The surface this nanobody covered was a patch of loops, part hydrophobic and part charged, on a cupin domain-containing protein from Pseudomonadota. Every structure and binding effect described here came from prediction, and none from experiment.

Target sequence: MPFFNLDDMPPAFVTPAHSTAHGCLVSGSGIEVGVFSYKAGQGAREHFHPQEQILVVLEGVARFTLNGETHEMGPRRAVVVPPMLPHRLEAVTDVTVVSSKTMIDGVGHRIG

Starting nanobody: EVQLVESGGGLVQAGGSLRLSCVASGITFETRQLAWYRQPPGNERDWVATIFRTRIRYADSVKGRFTVSRDNAKNTLYLQMNSLEPEDTATYYCWDQDNGIWGQGTLVTVSS

Here is the predicted structure of the unmutated complex.
């Protein structure tokens, strides 16, 4: 079924080797979208992946570093992460984001 | 146990070339998400390049001058550095992202 209710999906840690992102994923053939939360003081350590990623902050404030530049991102701010470019996220407050990634060899967000 | 050992550093004149090696034990490099970083004297560590399978990305400061390659039979990652500048002076490290393992580094000094 192509229709989803995220409230019916059990949340999980998405990339526990790299982050504290916790939430749900909807996976298509070419794109995967997740809605994740991070608790204040947590986030994603510096990492890279072959999937292009677009991340939009829905609630809270994150400090996002990409290519050596750090920006505070509040609600309705977005970042494009090109393939293979190192990045990190620090949750300044509790943060909720929407994250989209390309699917490569059946893998989107779950890179480990 | 994963271990990474860098070699090939040394003193070189500006405009010169060096080839660095990173030899791995305990992993097969072919499927690993690997990177080169460097730490200039008295400064924080900077990203140089990332590699995953056939995908490679370079920092803007080295693009066109540095080339990453991999020899899977020797389990070795290479960094060919051409047209070296004094600003390239740093200790160079290889990194295995999945294990969070750094090598001990190899010092490159570029004299003017």

Residues are numbered sequentially along each chain, without an antibody numbering scheme. In the starting model, the nanobody's CDR2 loop lay over target P50 and P83 to P86, and reached target D105. Side chains from all three CDRs met target F48, while framework W47 rested on target L85 and P86, and framework Y37 hydrogen-bonded to target E46. Each step mutated the running best, initially this nanobody, and was compared with it.

Step 1 made I51Y+R57W in CDR2. I51 had only grazed target F48 and M84, whereas R57 had hydrogen-bonded to the target's P83 backbone and lain against its M84 and L85. The variant ranked far lower, and no reliable complex emerged. Either aromatic ring may have been too bulky, but the pair could not be separated.

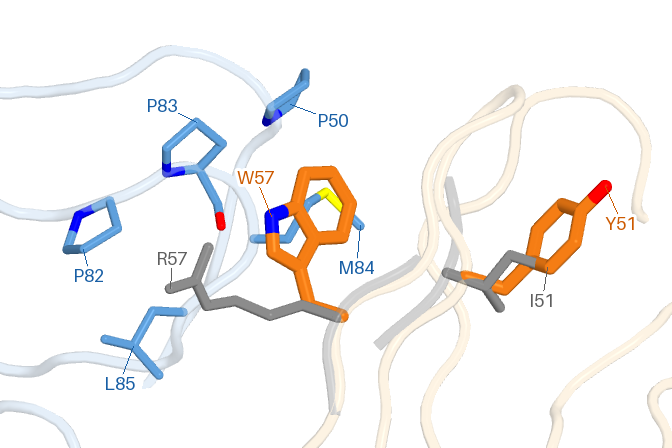
I51Y+R57W laid onto the earlier pose near target P50 and P82 to L85, with old side chains gray, new ones orange and target residues blue. In every panel, a dashed line is a polar contact in that particular model; the text counts only contacts that most of the models share.

Step 2 combined R55V in CDR2 with Q97F in CDR3. R55 had rested on target P50 and M84, and Q97 had contacted target H18, H47 and F48, hydrogen-bonding to the F48 backbone. Computed binding fell steeply, and the binder's placement became uncertain. Valine has little reach and phenylalanine lacks a hydrogen-bonding amide, so either was a plausible cause.

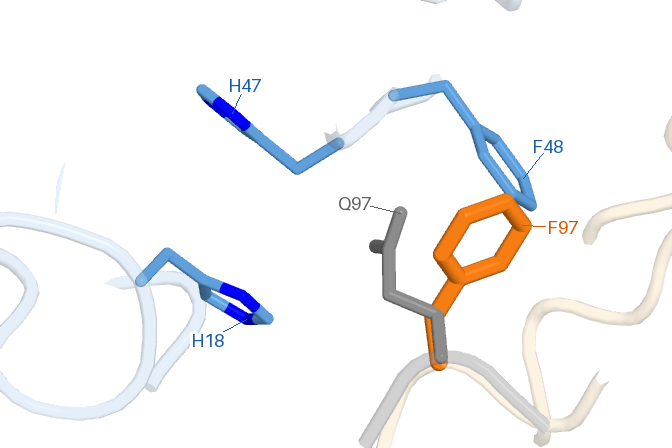
Q97F overlaid on the earlier pose, beside target H18, H47 and F48.

In step 3, R57K+W95N replaced the arginine at target P83 to L85 and the CDR3 tryptophan lying against target F48. This design was predicted to bind much worse and had no trustworthy pose. Lysine kept the charge without arginine's flat hydrogen-bonding tip, while asparagine gave up a broad aromatic face. Both losses may have mattered.

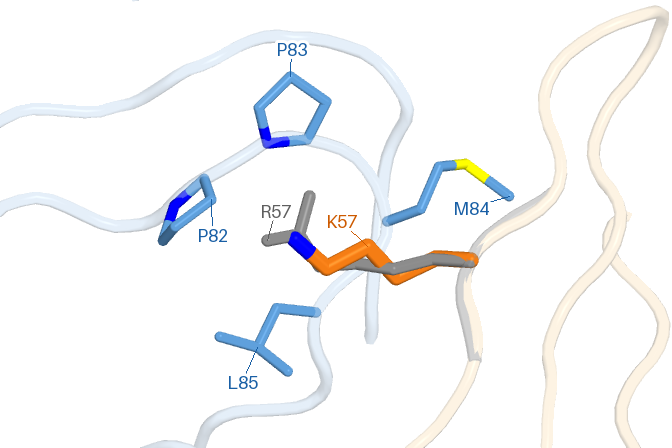
R57K overlaid on the earlier pose, beside target P82 to L85.

Step 4 brought I51A+R53Y, changing the isoleucine that skimmed target F48 and M84 and the arginine that formed a salt bridge with target D105. The result ranked far lower, with no dependable binding geometry. Tyrosine cannot supply that charge pair, and alanine might have weakened the support beneath CDR2.

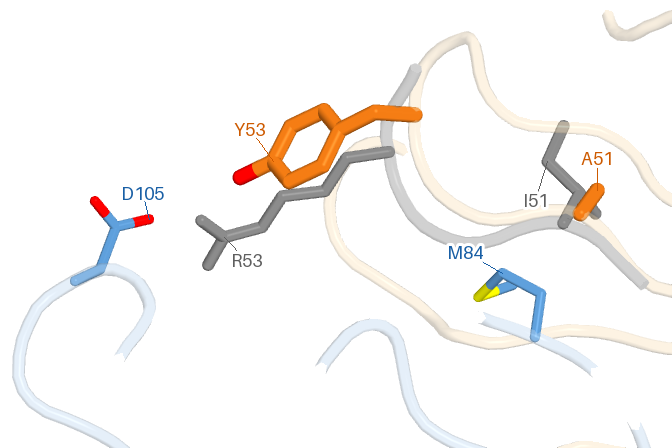
I51A+R53Y with target M84 and D105.

Step 5 tested R55F alone, at the arginine lying across target P50 and M84. Computed binding stayed about level, so the running best was unchanged. F55 kept both contacts and added target I104, while the binder's W47 picked up target N67. The position apparently did not need a positive charge, although the extra contacts brought no clear benefit.

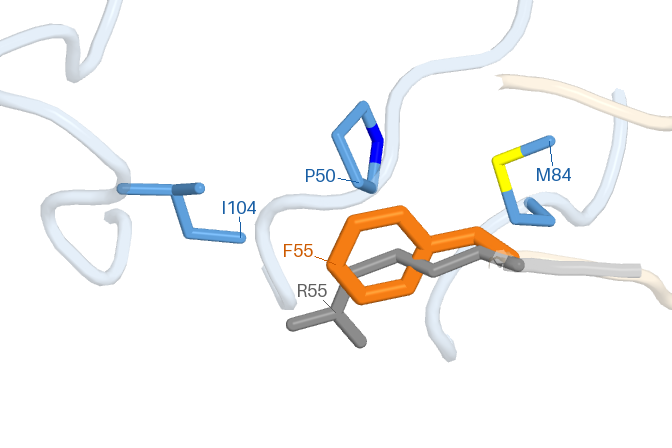
R55F with target P50, M84 and I104.

T50V+R57Y followed in step 6. The binder's T50 had sat against target F48, M84 and P86 and hydrogen-bonded to the M84 backbone, close to R57's bond with the target's P83 backbone. Computed binding dropped sharply, and no convincing pose was found. Valine resembles threonine in shape but lacks the hydroxyl, so the pair may have disrupted both backbone bonds.

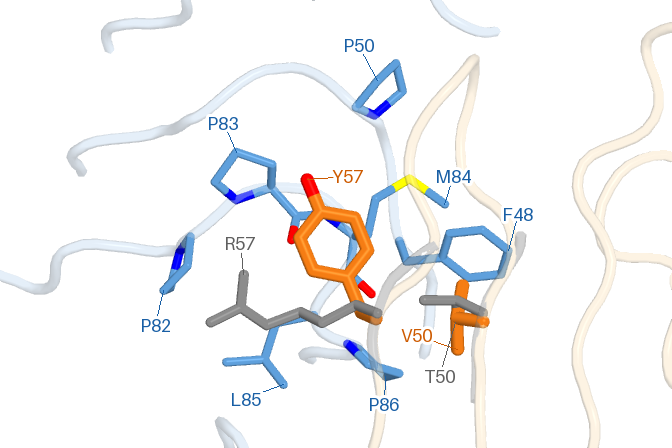
T50V+R57Y overlaid on the earlier pose, with target F48, P50 and P82 to P86.

Step 7 introduced F52D+R57S. The CDR2 ring of F52 had covered target P50 and M84, and R57 had spanned target P83 to L85. The variant was predicted to bind worse. Both new residues still touched target M84, and serine even kept the P83 backbone bond, but D52 lost P50 and S57 lost L85. Reduced coverage of this nonpolar surface was a likely cost.

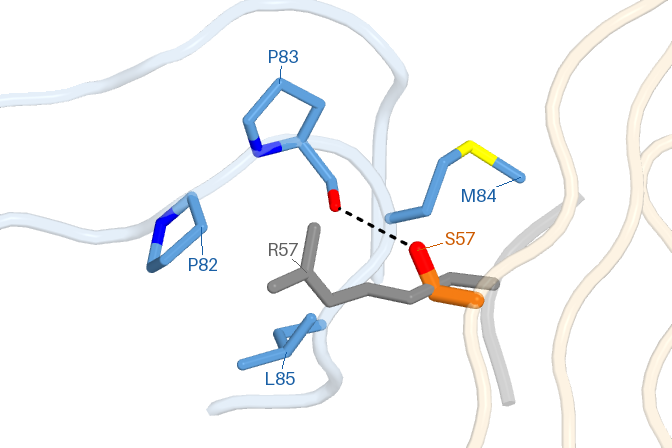
R57S with target P82 to L85.

Step 8 isolated R55V, again removing the arginine from target P50 and M84. It ranked far lower and could not be placed reliably, so this mutation alone was enough to produce an outcome like that of step 2. Since phenylalanine had been tolerated, lost charge was an unlikely explanation. Valine was probably too short, or its branching sat badly in the loop.

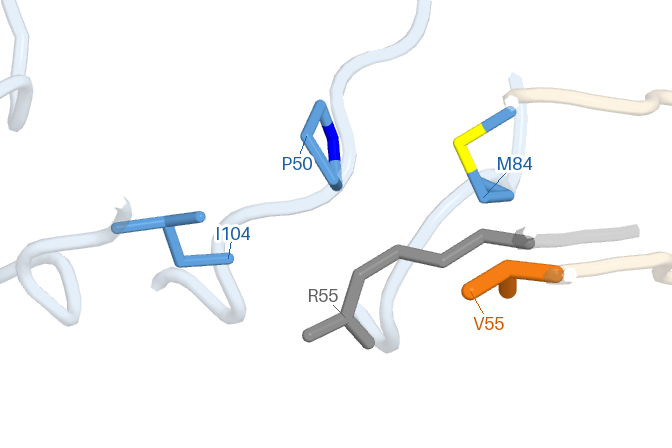
R55V with target P50, M84 and I104.

In step 9, F52E+R57I changed the ring over target P50 and M84 and the arginine along target P83 to L85. Computed binding went down. Each new side chain retained only target M84, and the binder's R55 slipped off target P50, although its W47 gained target N67. Uncovering P50 and L85 and losing the P83 bond probably outweighed that gain.

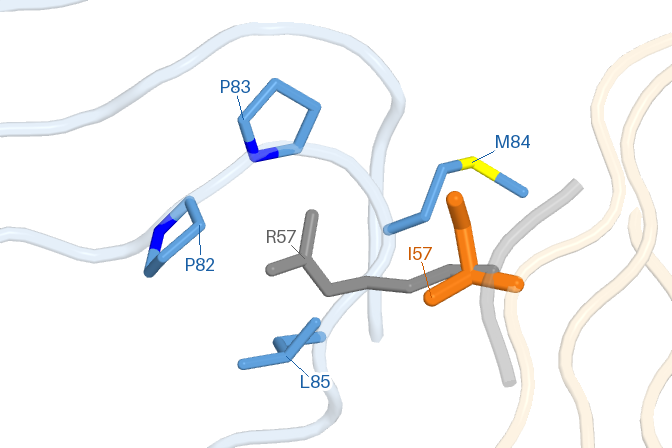
R57I with target P82 to L85.

Step 10 made L34R in CDR1 and G100D in CDR3. L34 had merely brushed target F48, and G100 had made no consistent contact. The pair was predicted to bind better and became the running best. R34 remained marginal to the interface, while D100 formed a salt bridge with target R45. That charge pair was the more visible explanation, though a contribution from R34 could not be excluded.

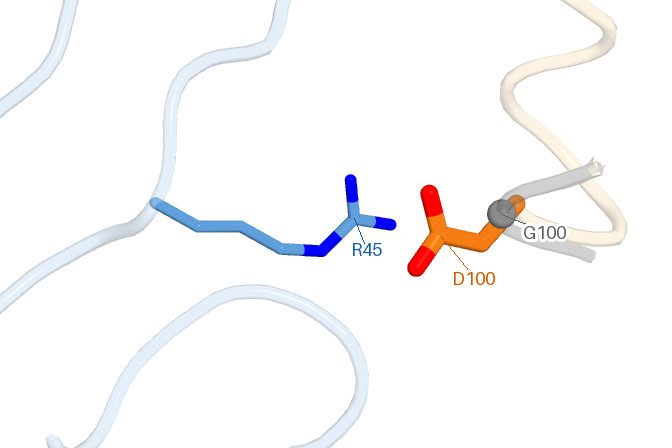
G100D with target R45.

Step 11 applied Q33H+F52M to this new background. Q33, in CDR1, had leaned on target F48, and F52 on target P50 and M84. The design ranked lower. Both replacements touched the same target residues as before, so the contacts did not explain the decline.

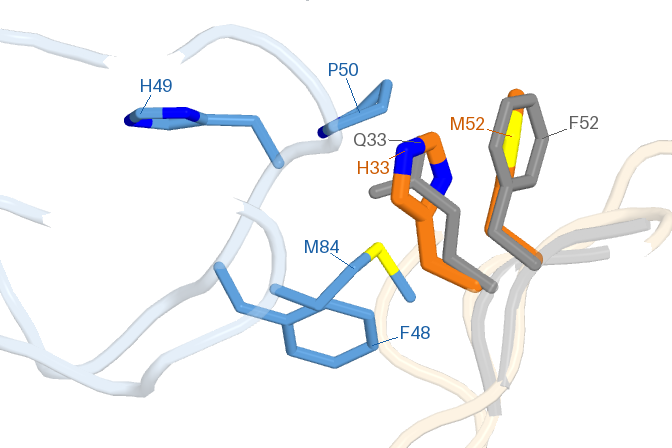
Q33H+F52M with target F48, H49, P50 and M84.

With D100L, step 12 replaced the aspartate paired with target R45. Computed binding declined. Leucine only skimmed target A17, H18 and R45, and the binder's Y37 lost its packing against target E46. Leucine had apparently given up the salt bridge without gaining a close fit in return.

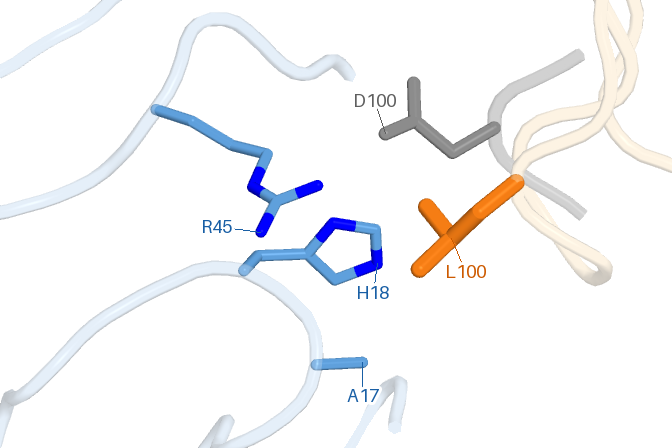
D100L with target A17, H18 and R45.

Step 13 paired T50F+R57I, at the residues hydrogen-bonded to the target's M84 and P83 backbones. T50 had also touched target F48 and P86. The variant was predicted to bind far worse, and its pose was unresolved. R57I had still allowed a pose in step 9, which suggested crowding by F50, although the two designs differed elsewhere too.

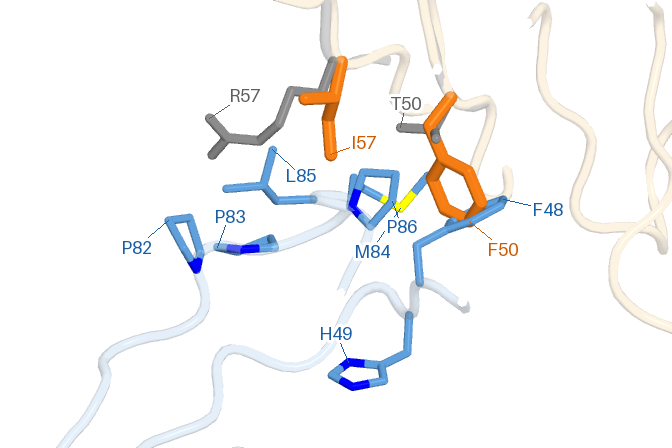
T50F+R57I overlaid on the earlier pose, with target F48, H49 and P82 to P86.

In step 14, R57A+D100G removed the side chains that engaged target P83 to L85 and target R45. This variant ranked lower. Alanine reached only target M84, and glycine had no lasting contact. The lost backbone bond, L85 contact and salt bridge could each have contributed.

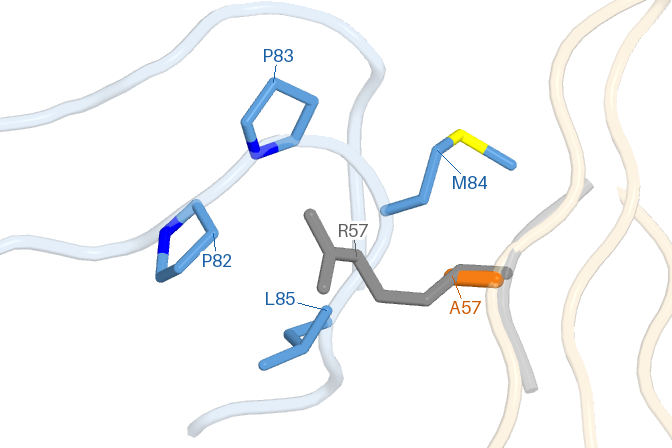
R57A with target P82 to L85.

Step 15 made A35I+R57V, altering a CDR1 alanine that sat against target F48 and the arginine along target P83 to L85. Computed binding went down a long way. I35 still met target F48, but V57 held only target M84. Packing also disappeared between binder Y37 and target E46, binder W47 and target L85, and binder R55 and target P50. Such scattered losses suggested a shifted binder, perhaps pushed by the larger isoleucine.

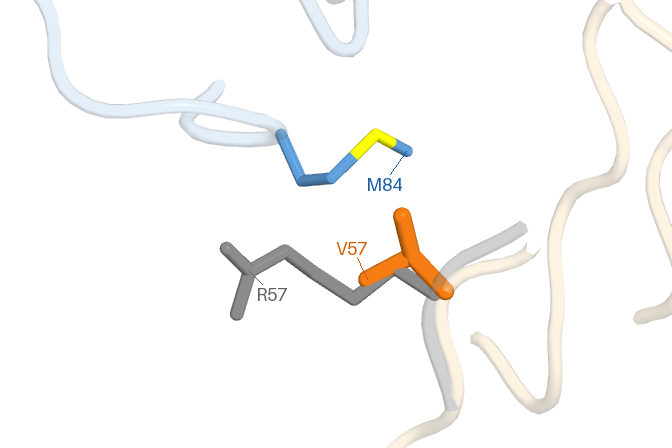
R57V with target M84, the old binder laid onto the new pose.

Step 16 tested Q33G, removing the glutamine side chain that leaned on target F48. It ranked higher and became the running best. Glycine hardly touched F48, but the binder's W95 now reached target E46, and its Q97 gained a backbone hydrogen bond with target R45. Binder Y37 lost its packing on E46, and D100 lost its salt bridge. The extra room or flexibility may have let CDR3 settle differently, though this mixed exchange did not clearly explain the gain.

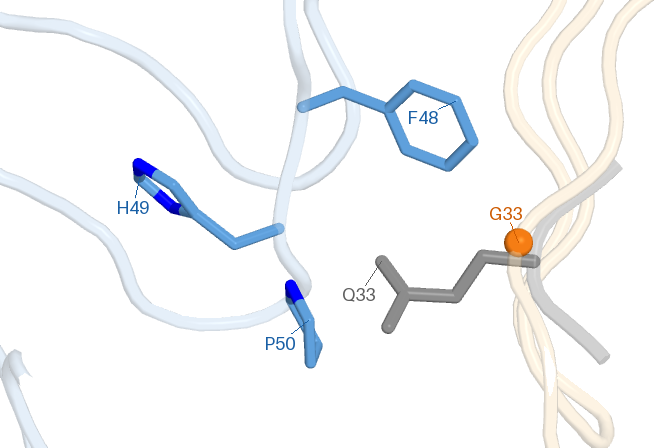
Q33G with target F48, H49 and P50.

Step 17 combined R32N, at a CDR1 position with no regular target contact, and R55F, at the arginine over target P50 and M84. Computed binding went up, and both mutations were carried forward. N32 stayed clear of the target, F55 again added target I104, and the binder's T50 regained packing against target M84. Because R55F alone had been neutral earlier, the gain may have depended on N32 or on the mutations adopted since.

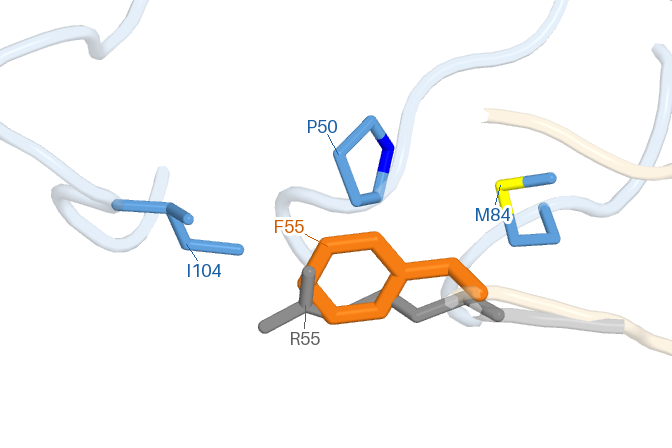
R55F with target P50, M84 and I104.

In step 18, R34F+D100Y changed two residues that by then only grazed the target, at its F48 and R45 respectively. The design was predicted to bind better and became the running best. F34 remained peripheral, while Y100 lay against target H18 and R45 and hydrogen-bonded to H18 and the E46 backbone. The binder's Q97 gave up its R45 bond and its contact with target H47. A ring with a polar tip seemed well suited to this polar edge, although F34 may have shared the credit.

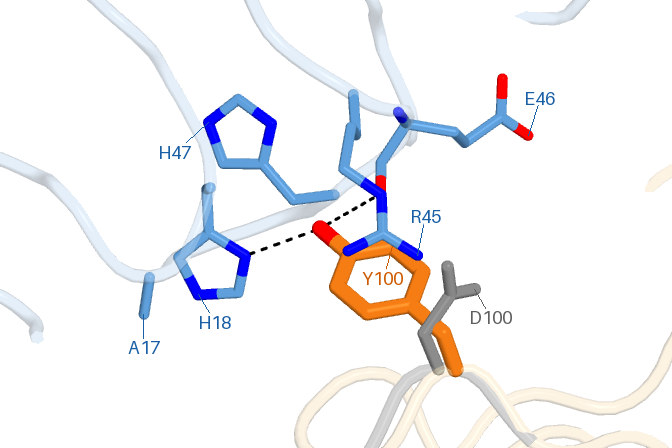
D100Y with target A17, H18, R45, E46 and H47.

That design was the best overall, carrying R32N+Q33G+L34F+R55F+G100Y relative to the start. It ranked far higher than the starting nanobody, and its interface was modelled with confidence.

Final nanobody: EVQLVESGGGLVQAGGSLRLSCVASGITFETNGFAWYRQPPGNERDWVATIFRTFIRYADSVKGRFTVSRDNAKNTLYLQMNSLEPEDTATYYCWDQDNYIWGQGTLVTVSS

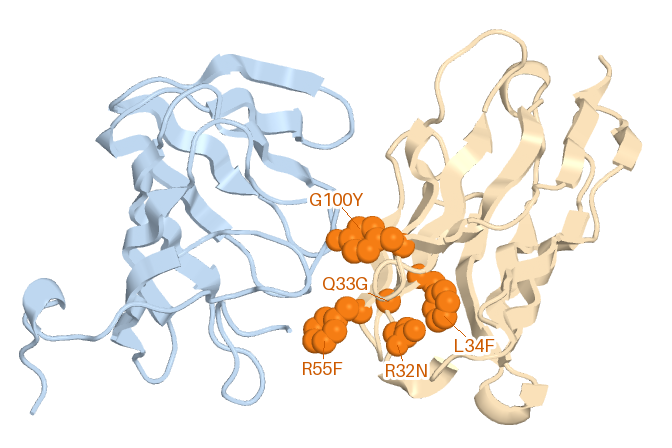
The final complex, with the target pale blue, the binder pale orange and side chains that differ from the start as orange spheres.

For this target, the predictions favored broad cover over its nonpolar loops, secured by polar bonds. The binder's F52 and F55 covered target P50 and M84, its W47 covered target L85 and P86, and its W95 lay against target F48. Binder T50, R57 and Q97 bonded to the target backbone, while R53 paired with target D105 and Y37 bonded to target E46. Every design that replaced T50, F52, R53, R57, W95 or Q97 ranked lower, but always with a second mutation, so the case for keeping each was indirect.

Elsewhere on the binder, the predictions favored glycine at 33, a large side chain at 55, and a residue at 100 able to make polar contacts around target R45, with tyrosine there in the best design. They argued most directly against valine at 55 and leucine at 100, and more tentatively against acidic residues at 52, added bulk at 35 or 50, and any substitute for arginine at 57.